Designing an antibody against a DUF4258 domain-containing protein

The target is a DUF4258 domain-containing protein: MVAMKFKCTQYFQAVRTRPDRAMIEDDWILRTLQSPDHEVIQADGRIRRWKRIEEREGRYLRVILLPDGETVHNAFFDRRFKL

The starting antibody Fv, numbered sequentially along each chain, is: VH: EVQLVESGGGLVQPDGSLRLSCAVSGYTIDDYSVMNWIRQTPGKGLEWVASVYSGSSTEYNPSVKGRITISRDGSKNTFYLQMNSLRAEDTAVYYCAKPNEDEDNDAFEVWGQGTLVTVSS VL: DIQLTQSPSSLSASVGDRVTITCRASKSVSEFGRNWLNWYQQKPGRAPKLLIYAASRLQSGVPSRFSGSGSGTHFTLTISSLQPEDFATYYCQQDLSPPYTFGQGTKVEIK

Predicted starting complex, target first:
Amino acid sequence: MVAMKFKCTQYFQAVRTRPDRAMIEDDWILRTLQSPDHEVIQADGRIRRWKRIEEREGRYLRVILLPDGETVHNAFFDRRFKL
Amino acid sequence: EVQLVESGGGLVQPDGSLRLSCAVSGYTIDDYSVMNWIRQTPGKGLEWVASVYSGSSTEYNPSVKGRITISRDGSKNTFYLQMNSLRAEDTAVYYCAKPNEDEDNDAFEVWGQGTLVTVSS
Amino acid sequence: DIQLTQSPSSLSASVGDRVTITCRASKSVSEFGRNWLNWYQQKPGRAPKLLIYAASRLQSGVPSRFSGSGSGTHFTLTISSLQPEDFATYYCQQDLSPPYTFGQGTKVEIK
């Protein structure tokens, strides 16, 4: 059985109630974690992953992970990312 | 602490060229680092000029498109604004500015001090 | 293009006053569950400083006397009790679509 959610910070949970965040489905975050289109490791060790979300007109979802590579800190549609 | 320092402003003749620099400290820029240029005049106020985004895509204000190029050089930790065919209306203080890329906030959080470009009439 | 018009262009106020500045957009800047409207403060000889983003979200390090509200085409910045360091020019800015435009500014002066 596959886990239906991911580890996340209290910040992530708190901001999910915002209208611009509530529309982001957990499945899209999971896809980004498991099969990102692109990944960058920041100087502070946090990890940025992007995934094109076809259900939302091909917009790129950015997911930000803590340095442990597992804990989701943030997720939002990145209007300015392009491959 | 992230800091931005503009340089390269000065006096230039109409139709001249100038390259502005935005030196970055506090982080190492890469091909996914973003930067924006905003200019300010007493008469026109604040005006967005250009942006460079992750993946090296760019956007330009129509008022400067074709004359201005934004770029990044990771080896020098610096962004550039190449300005060609300068006109009197390009006289302004030029700022580089960026959002906090770790946040869902596209607003300009970090600004440099600005560099003055004067195009003699 | 989305034009932003601020009201008033200037005002005089005393320390302790409540100050309200409005920003009207020529087209709605509300989309994707967000109000794409930011507020900046600028003092002479200095770069702008971000105060409010997404119409109502207070930027880190900005005093709580600053607040923003509005949606669609009508937005306000409020300073609940004006302090000496708040005499400055205030700009609204939309970041919904390029060109990313600014209002003409509102100068807040000491009475």
């Amino acid at each position: 059985m596959v886990a239906m959610k991911f580890k996340c910070t209290q910040y992530f949970q708190a901001v999910r109630t915002r209208p611009d965040r509530a529309m982001i489905e957990d499945d899209w975050i999971l896809r980004t974690l498991q099969s990102p289109d692109h990944e960058v490791i920041q100087a502070d060790g946090r990890i940025r992953r992007w995934k094109r979300i076809e259900e939302r007109e091909g917009r790129y979802l950015r997911v930000i992970l803590l340095p442990d590579g597992e804990t989701v800190h943030n997720a939002f549609f990145d209007r300015r990312f392009k491959l | 602490e992230v800091q931005l320092v503009e340089s390269g402003g000065g006096l230039v003749q109409p139709d001249g060229s100038l390259r502005l620099s935005c030196a970055v400290s506090g982080y190492t820029i890469d091909d996914y680092s973003v930067m924006n240029w905003i200019r300010q005049t007493p008469g026109k106020g604040l005006e967005w000029v250009a942006s460079v985004y992750s993946g090296s895509s760019t956007e330009y204000n129509p008022s400067v498109k074709g004359r201005i190029t934004i770029s990044r050089d990771g080896s020098k930790n610096t962004f550039y604004l190449q300005m060609n065919s300068l006109r009197a209306e390009d006289t302004a203080v030029y700022y580089c500015a960026k959002p906090n890329e770790d946040e869902d906030n596209d607003a300009f959080e970090v600004w440099g001090q600005g560099t003055l470009v004067t195009v003699s009439s | 293009d989305i034009q932003l018009t601020q009201s008033p262009s200037s005002l005089s106020a005393s320390v302790g006053d409540r100050v309200t500045i409005t920003c009207r957009a020529s087209k709605s800047v509300s989309e994707f569950g967000r109000n794409w409207l930011n507020w900046y403060q600028q003092k002479p000889g200095r770069a702008p400083k971000l105060l409010i983003y997404a119409a109502s979200r207070l930027q880190s390090g900005v005093p709580s006397r600053f607040s923003g509200s509005g949606s669609g085409t009508h937005f306000t910045l409020t300073i609940s009790s004006l302090q000496p360091e708040d005499f400055a020019t205030y700009y609204c800015q939309q970041d919904l679509s390029p060109p990313y435009t600014f209002g003409q500014g509102t100068k807040v002066e000491i009475k």

All structures and binding effects here are computed and would need confirming by experiment.

Problem: Light-chain Gly33 makes a backbone hydrogen bond with target Asp20. What is the call on p.Gly33Ala: keep, cut, or indifferent?

Solution: Keep; predicted binding improves. Ala33 trades that bond for packing against target Pro19 and Asp20, so its methyl probably fills useful space. This design becomes the reference, the running best on which later designs are built and judged.

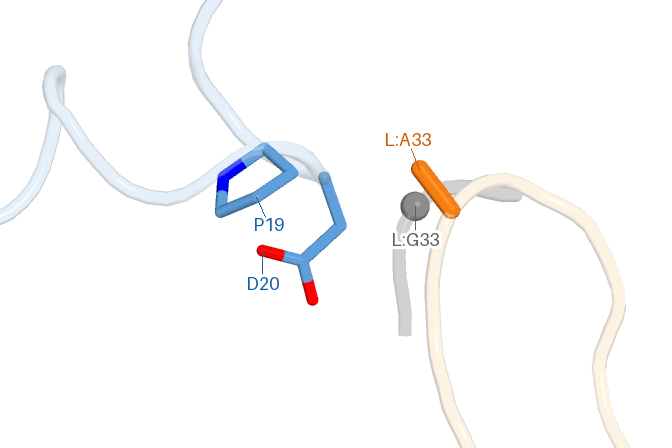
Light-chain p.Gly33Ala, with the old residue in gray, the new in orange, and target Pro19 and Asp20 in blue. Dashes in these pictures mark polar contacts in a single prediction; the description keeps to bonds found in a majority of the models.

Problem: Heavy-chain Asp104, in CDR-H3, salt-bridges target Arg21 and rests on Phe76, close to the like-charged Asp20. Is p.Asp104Val a neutral change?

Solution: No, it is predicted to be strongly detrimental. The antibody cannot be placed reliably, so new contacts are unknown. Losing the charge that pairs with Arg21 is a plausible cause.

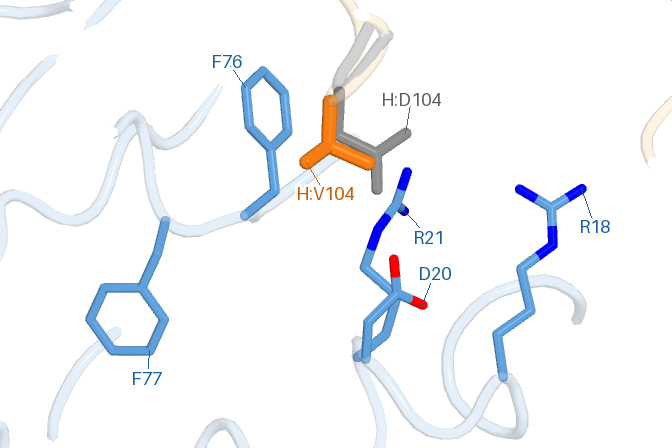
Heavy-chain p.Asp104Val with target Asp20, Arg21 and Phe76.

Problem: Heavy-chain Asp102 hydrogen-bonds to target Gln42 and, through its backbone, Asn74, while lying near Asp44. Should we expect p.Asp102Glu to leave binding intact, or change it?

Solution: Predicted binding stays intact, and the reference stands. The longer acid reaches target Arg46 and Ile64, but heavy-chain Asp104 loses its bridge to target Arg21. Gains and losses may cancel.

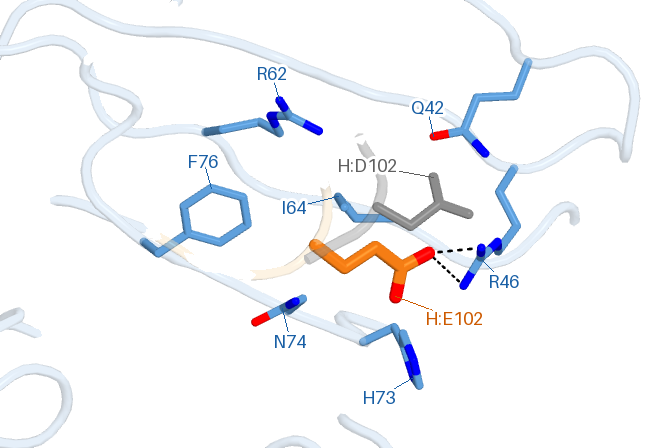
Heavy-chain p.Asp102Glu with target Gln42, Arg46, Ile64 and Asn74.

Problem: Heavy-chain Val34 lies against target Arg80, and heavy-chain Asp104 pairs with target Arg21. Is p.Val34Ala/p.Asp104Glu likely to make the antibody stickier?

Solution: No, modelled binding is about unchanged, and neither substitution is kept. Ala34 lets go of the target, while Glu104 preserves the Arg21 bridge and Phe76 contact. Charge seems to matter more than length at position 104.

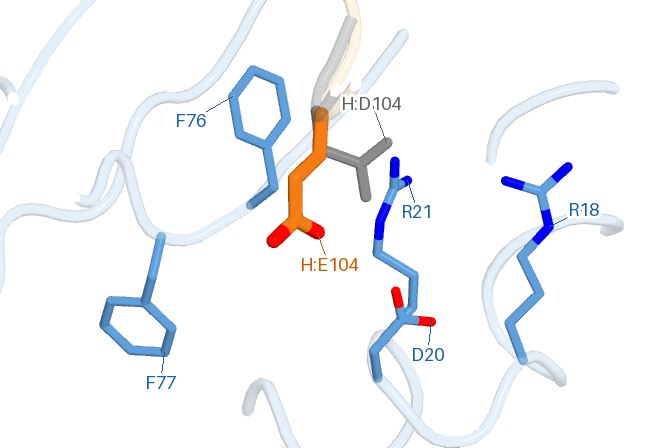
Heavy-chain p.Asp104Glu with target Asp20, Arg21 and Phe76.

Problem: Heavy-chain Glu101 salt-bridges target Arg48, and light-chain Arg34 does the same with target Asp20. Keep, cut, or indifferent on heavy-chain p.Glu101Tyr/light-chain p.Arg34Ser?

Solution: Cut; predicted binding worsens. Tyr101 retains a backbone bond to target Arg62, but both bridges disappear. That probably explains the decline, though the blame cannot be apportioned.

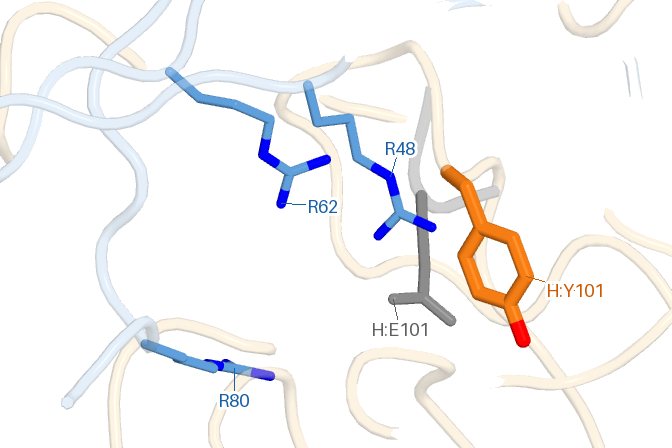
Heavy-chain p.Glu101Tyr with target Arg48, Arg62 and Arg80.

Problem: Heavy-chain Glu59, in CDR-H2, has no lasting contact with the target. Is p.Glu59Lys neutral?

Solution: Yes, it is predicted to be neutral, and is left behind. Lysine finds no stable partner either, which may be why reversing the charge matters little.

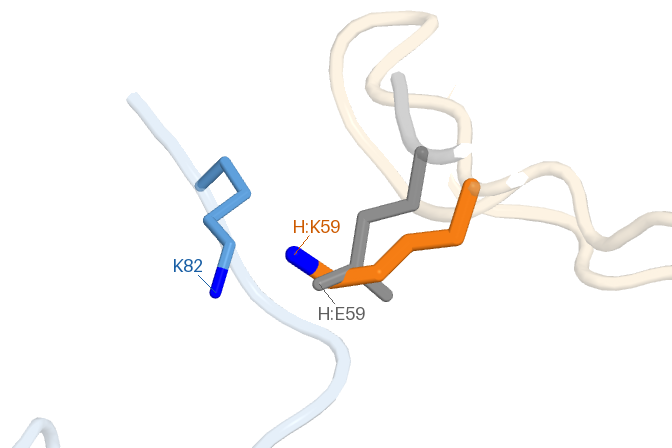
Heavy-chain p.Glu59Lys with target Lys82.

Problem: Heavy-chain Asp106 bridges to both target Arg79 and Arg80. Should we expect p.Asp106Gln to preserve binding, or change it?

Solution: Computed binding is preserved, and the reference stays. Gln106 loses both bridges, but the antibody shifts and heavy-chain Glu103 pairs with target Arg18, perhaps compensating.

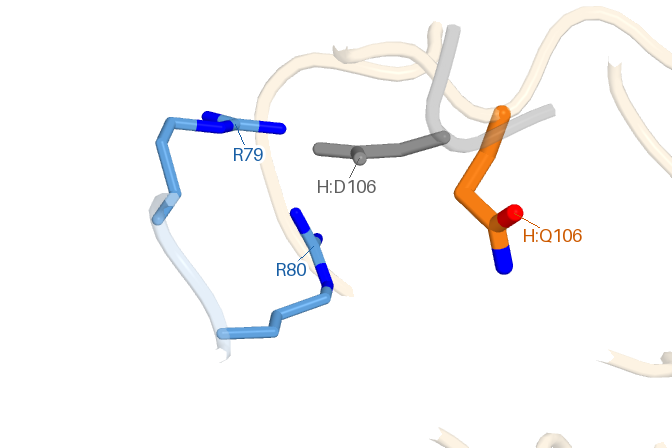
Heavy-chain p.Asp106Gln with target Arg79 and Arg80.

Problem: Light-chain Phe32, in CDR-L1, leans on target Arg59. Is p.Phe32Ile likely to make the antibody stickier?

Solution: No, it is predicted to be less sticky, so Phe32 stays. Isoleucine still touches Arg59, but light-chain Ala33 loses contact with target Asp20. A flat ring may suit arginine better than a branched side chain does.

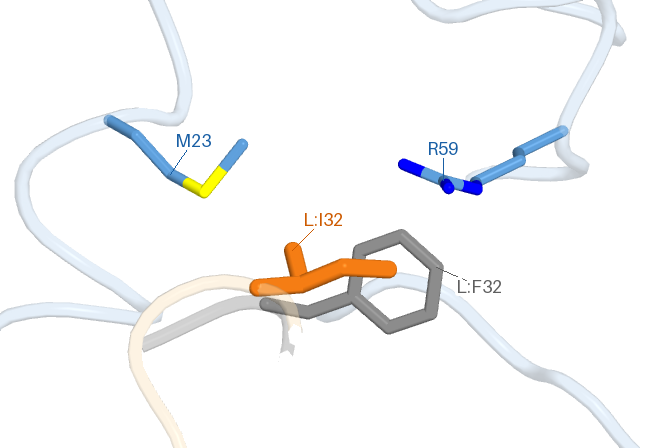
Light-chain p.Phe32Ile with target Met23 and Arg59.

Problem: Heavy-chain Tyr53 contacts target Arg80 and Lys82, while heavy-chain Asp106 pairs with target Arg79 and Arg80. Is p.Tyr53Asn/p.Asp106Asn a neutral change?

Solution: Yes, neutral in the prediction, and not adopted. Asn53 keeps only Arg80, which Asn106 merely grazes. A new bridge from heavy-chain Glu103 to target Arg18 may again offset the losses.

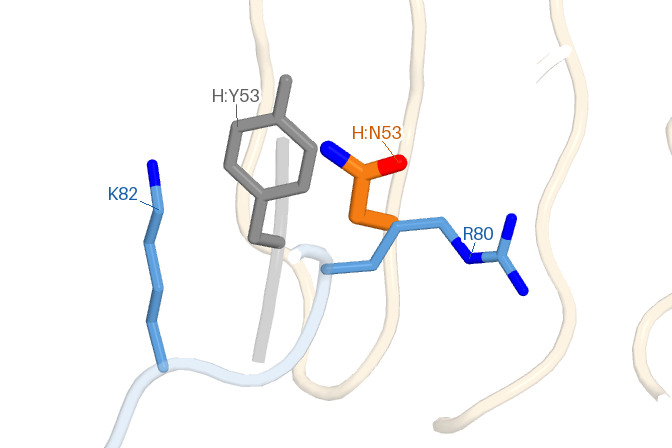
Heavy-chain p.Tyr53Asn with target Arg80 and Lys82.

Problem: Heavy-chain Ser56, in CDR-H2, makes no consistent target contact. What is the call on p.Ser56Gly: keep, cut, or indifferent?

Solution: Keep; modelled binding improves, giving a new reference. Gly56 only brushes target Lys82, but heavy-chain Ser54 gains backbone-to-backbone hydrogen bonds with target Arg80 and Lys82, and heavy-chain Ser57 gains one with Lys82. Glycine's flexibility probably lets the loop align with the target's backbone.

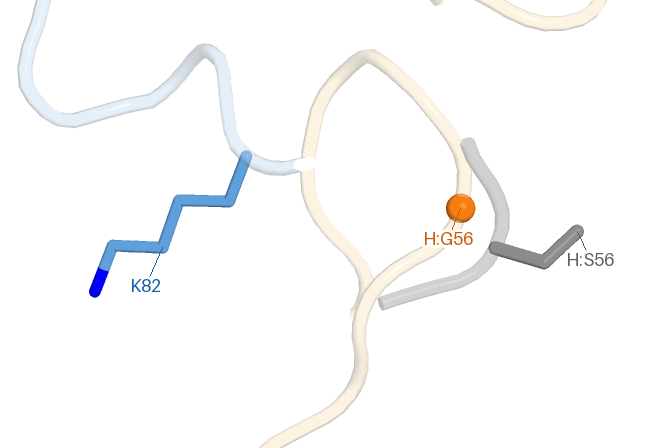
Heavy-chain p.Ser56Gly with target Lys82.

Problem: Heavy-chain Glu103 hydrogen-bonds to target Tyr11 and, through its backbone, Arg80. Light-chain Phe32 rests on target Arg59. Is heavy-chain p.Glu103Asp/light-chain p.Phe32Tyr neutral?

Solution: No, it is predicted to be beneficial, and both substitutions enter the reference. Asp103 keeps those bonds and adds a bridge to target Arg21 and a hydrogen bond to Asn74, while Tyr32 stays on Arg59. The contacts suggest the shorter acid fits better, but neither substitution is tested alone.

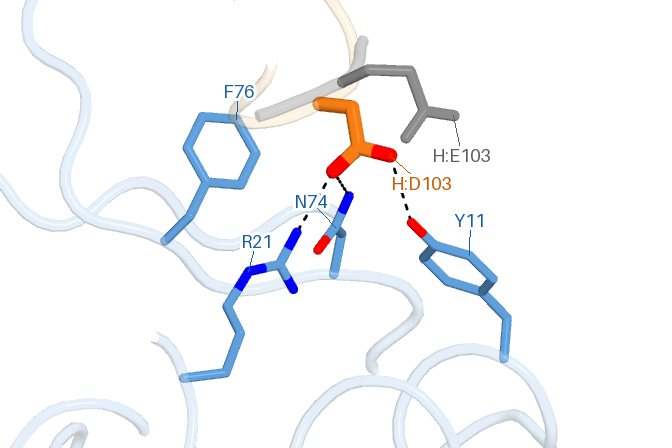
Heavy-chain p.Glu103Asp with target Tyr11, Arg21 and Asn74.

Problem: Heavy-chain Tyr53 lies against target Arg80 and Lys82. Should we expect p.Tyr53Lys to leave binding intact, or change it?

Solution: Predicted binding changes for the worse, so Tyr53 remains. Lysine touches the same two residues, but brings a positive charge beside theirs. Since uncharged asparagine is tolerated in an earlier pair, repulsion is a likelier cause than loss of the ring.

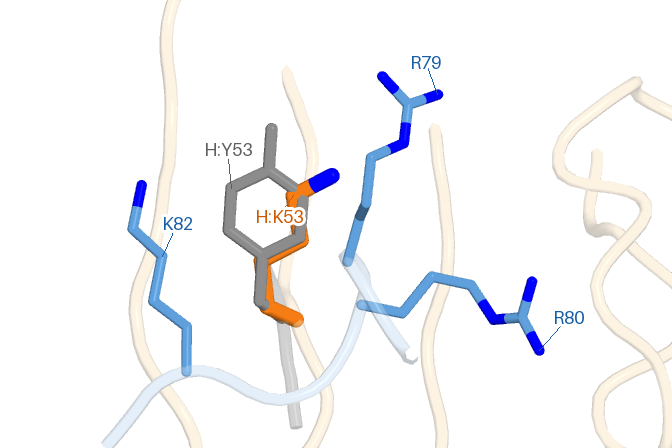
Heavy-chain p.Tyr53Lys with target Arg79, Arg80 and Lys82.

Problem: Heavy-chain Asn100, in CDR-H3, only skims target Arg80. Is p.Asn100Arg likely to make the antibody stickier?

Solution: No, it is predicted to be far less sticky and is dropped. Arg100 finds no stable partner. Heavy-chain Glu101 and Asp103 lose their backbone bonds to target Arg80, and heavy-chain Asp104 leaves target Phe76. Despite some new contacts, the bulky cation appears to disturb the loop's fit.

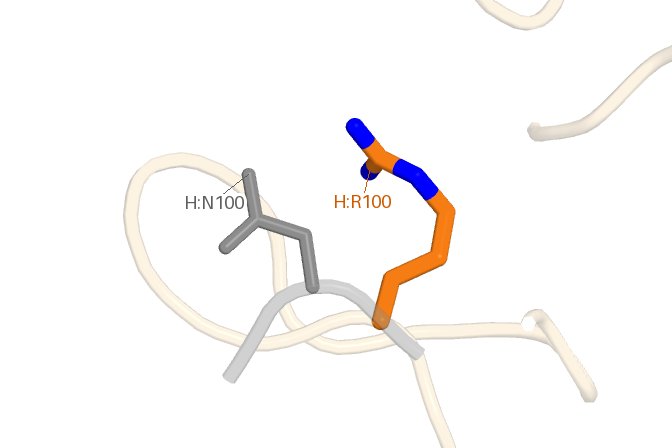
Heavy-chain p.Asn100Arg, with no target residue near enough to draw.

Problem: Heavy-chain Gly55 scarcely reaches target Lys82 and Leu83. Light-chain Leu96, in CDR-L3, bonds through its backbone to target Arg79. Keep, cut, or indifferent on heavy-chain p.Gly55Phe/light-chain p.Leu96Phe?

Solution: Keep; computed binding improves, and both join the reference. Phe55 settles against target Phe81 and Leu83, while Phe96 retains the backbone bond. Added hydrophobic packing plausibly outweighs some lost backbone bonds to Lys82, though either substitution could contribute.

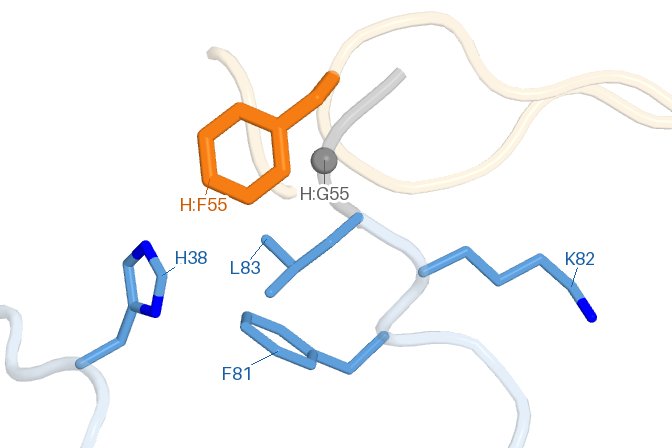
Heavy-chain p.Gly55Phe with target Phe81, Lys82 and Leu83.

Problem: Heavy-chain Glu101 now makes backbone bonds to target Arg62 and Arg80. Light-chain Tyr32 nestles among target Met23, Arg56, Glu57 and Arg59, hydrogen-bonding to Glu57. Is heavy-chain p.Glu101Asp/light-chain p.Tyr32Phe neutral?

Solution: Yes, it is modelled as neutral, and the reference holds. Asp101 keeps the Arg62 bond, and heavy-chain Asn100 picks up one to Arg80. Phe32 keeps the packing without the hydrogen bond, suggesting the ring matters more than its hydroxyl.

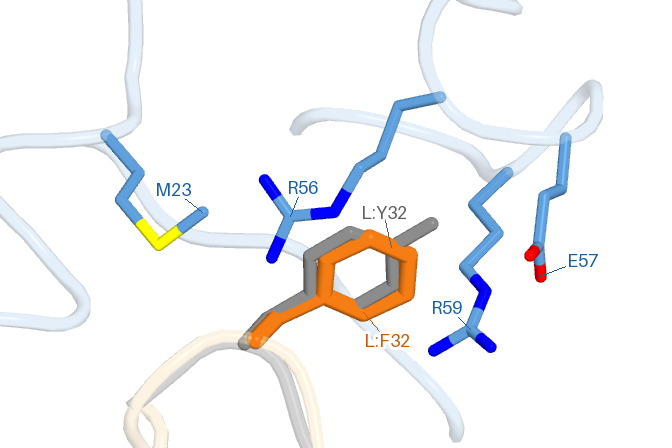
Light-chain p.Tyr32Phe with target Met23, Arg56, Glu57 and Arg59.

Problem: Heavy-chain Asp102 now has only glancing contacts, including target Gln42 and Arg62. Should we expect p.Asp102Asn to leave binding intact, or change it?

Solution: Predicted binding stays intact, and Asp102 is retained. Asparagine hydrogen-bonds to target Arg48, so a charge here appears optional.

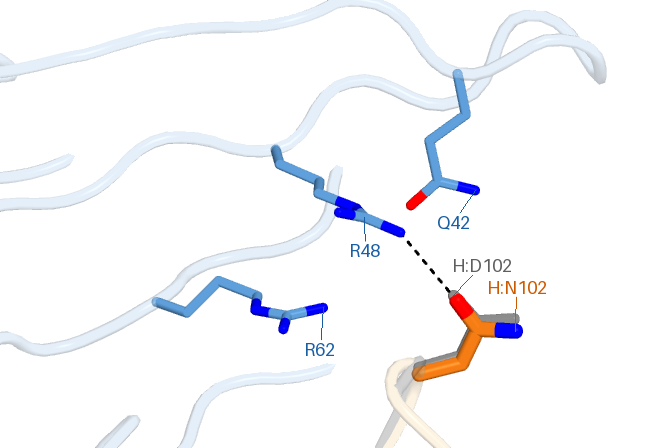
Heavy-chain p.Asp102Asn with target Gln42, Arg48 and Arg62.

Problem: Heavy-chain Asp106 pairs with target Arg79 and Arg80, and light-chain Tyr32 covers the target patch around Met23 and Arg59. Is heavy-chain p.Asp106Gly/light-chain p.Tyr32Ser likely to make the antibody stickier?

Solution: No, it is expected to be much less sticky and is discarded. Both small residues hardly reach the target, and heavy-chain Ser54 loses its bonds to target Arg80 and Lys82. Earlier designs tolerate losing the charge at 106, which points toward the missing ring, although glycine could also unsettle CDR-H3.

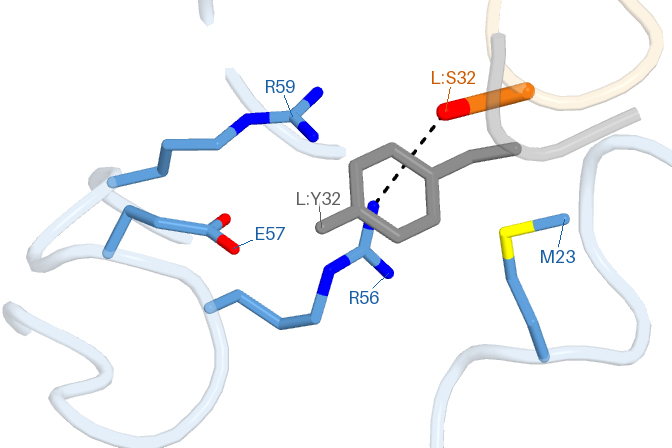
Light-chain p.Tyr32Ser with target Met23, Arg56, Glu57 and Arg59.

The best design combines heavy-chain p.Gly55Phe/p.Ser56Gly/p.Glu103Asp with light-chain p.Phe32Tyr/p.Gly33Ala/p.Leu96Phe. It is predicted to bind far better than the start, with a confidently modelled interface: VH: EVQLVESGGGLVQPDGSLRLSCAVSGYTIDDYSVMNWIRQTPGKGLEWVASVYSFGSTEYNPSVKGRITISRDGSKNTFYLQMNSLRAEDTAVYYCAKPNEDDDNDAFEVWGQGTLVTVSS VL: DIQLTQSPSSLSASVGDRVTITCRASKSVSEYARNWLNWYQQKPGRAPKLLIYAASRLQSGVPSRFSGSGSGTHFTLTISSLQPEDFATYYCQQDFSPPYTFGQGTKVEIK

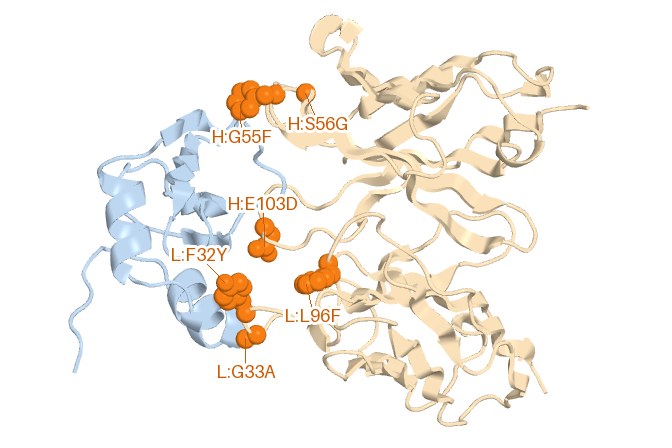
The final complex, with the target in pale blue, the antibody in pale orange and the changed side chains as orange spheres.

Against this arginine-rich surface, the predictions favor an acidic heavy-chain CDR-H3, especially Asp103 and an acid at 104 facing target Arg21. Heavy-chain positions 102 and 106 also accept amides. In CDR-H2, they favor an uncharged residue at 53, glycine at 56 to help Ser54 meet the target's backbone, and probably a hydrophobic ring at 55 against target Phe81 and Leu83.

On the light chain, they favor an aromatic ring at 32 beside target Arg59 and alanine at 33 against target Pro19. Light-chain Arg34, facing target Asp20, and light-chain Phe96 are supported only by paired substitutions. The predictions argue against positive charge at heavy-chain 53 or 100, a hydrophobic replacement for the acid at heavy-chain 104, and removing the ring at light-chain 32.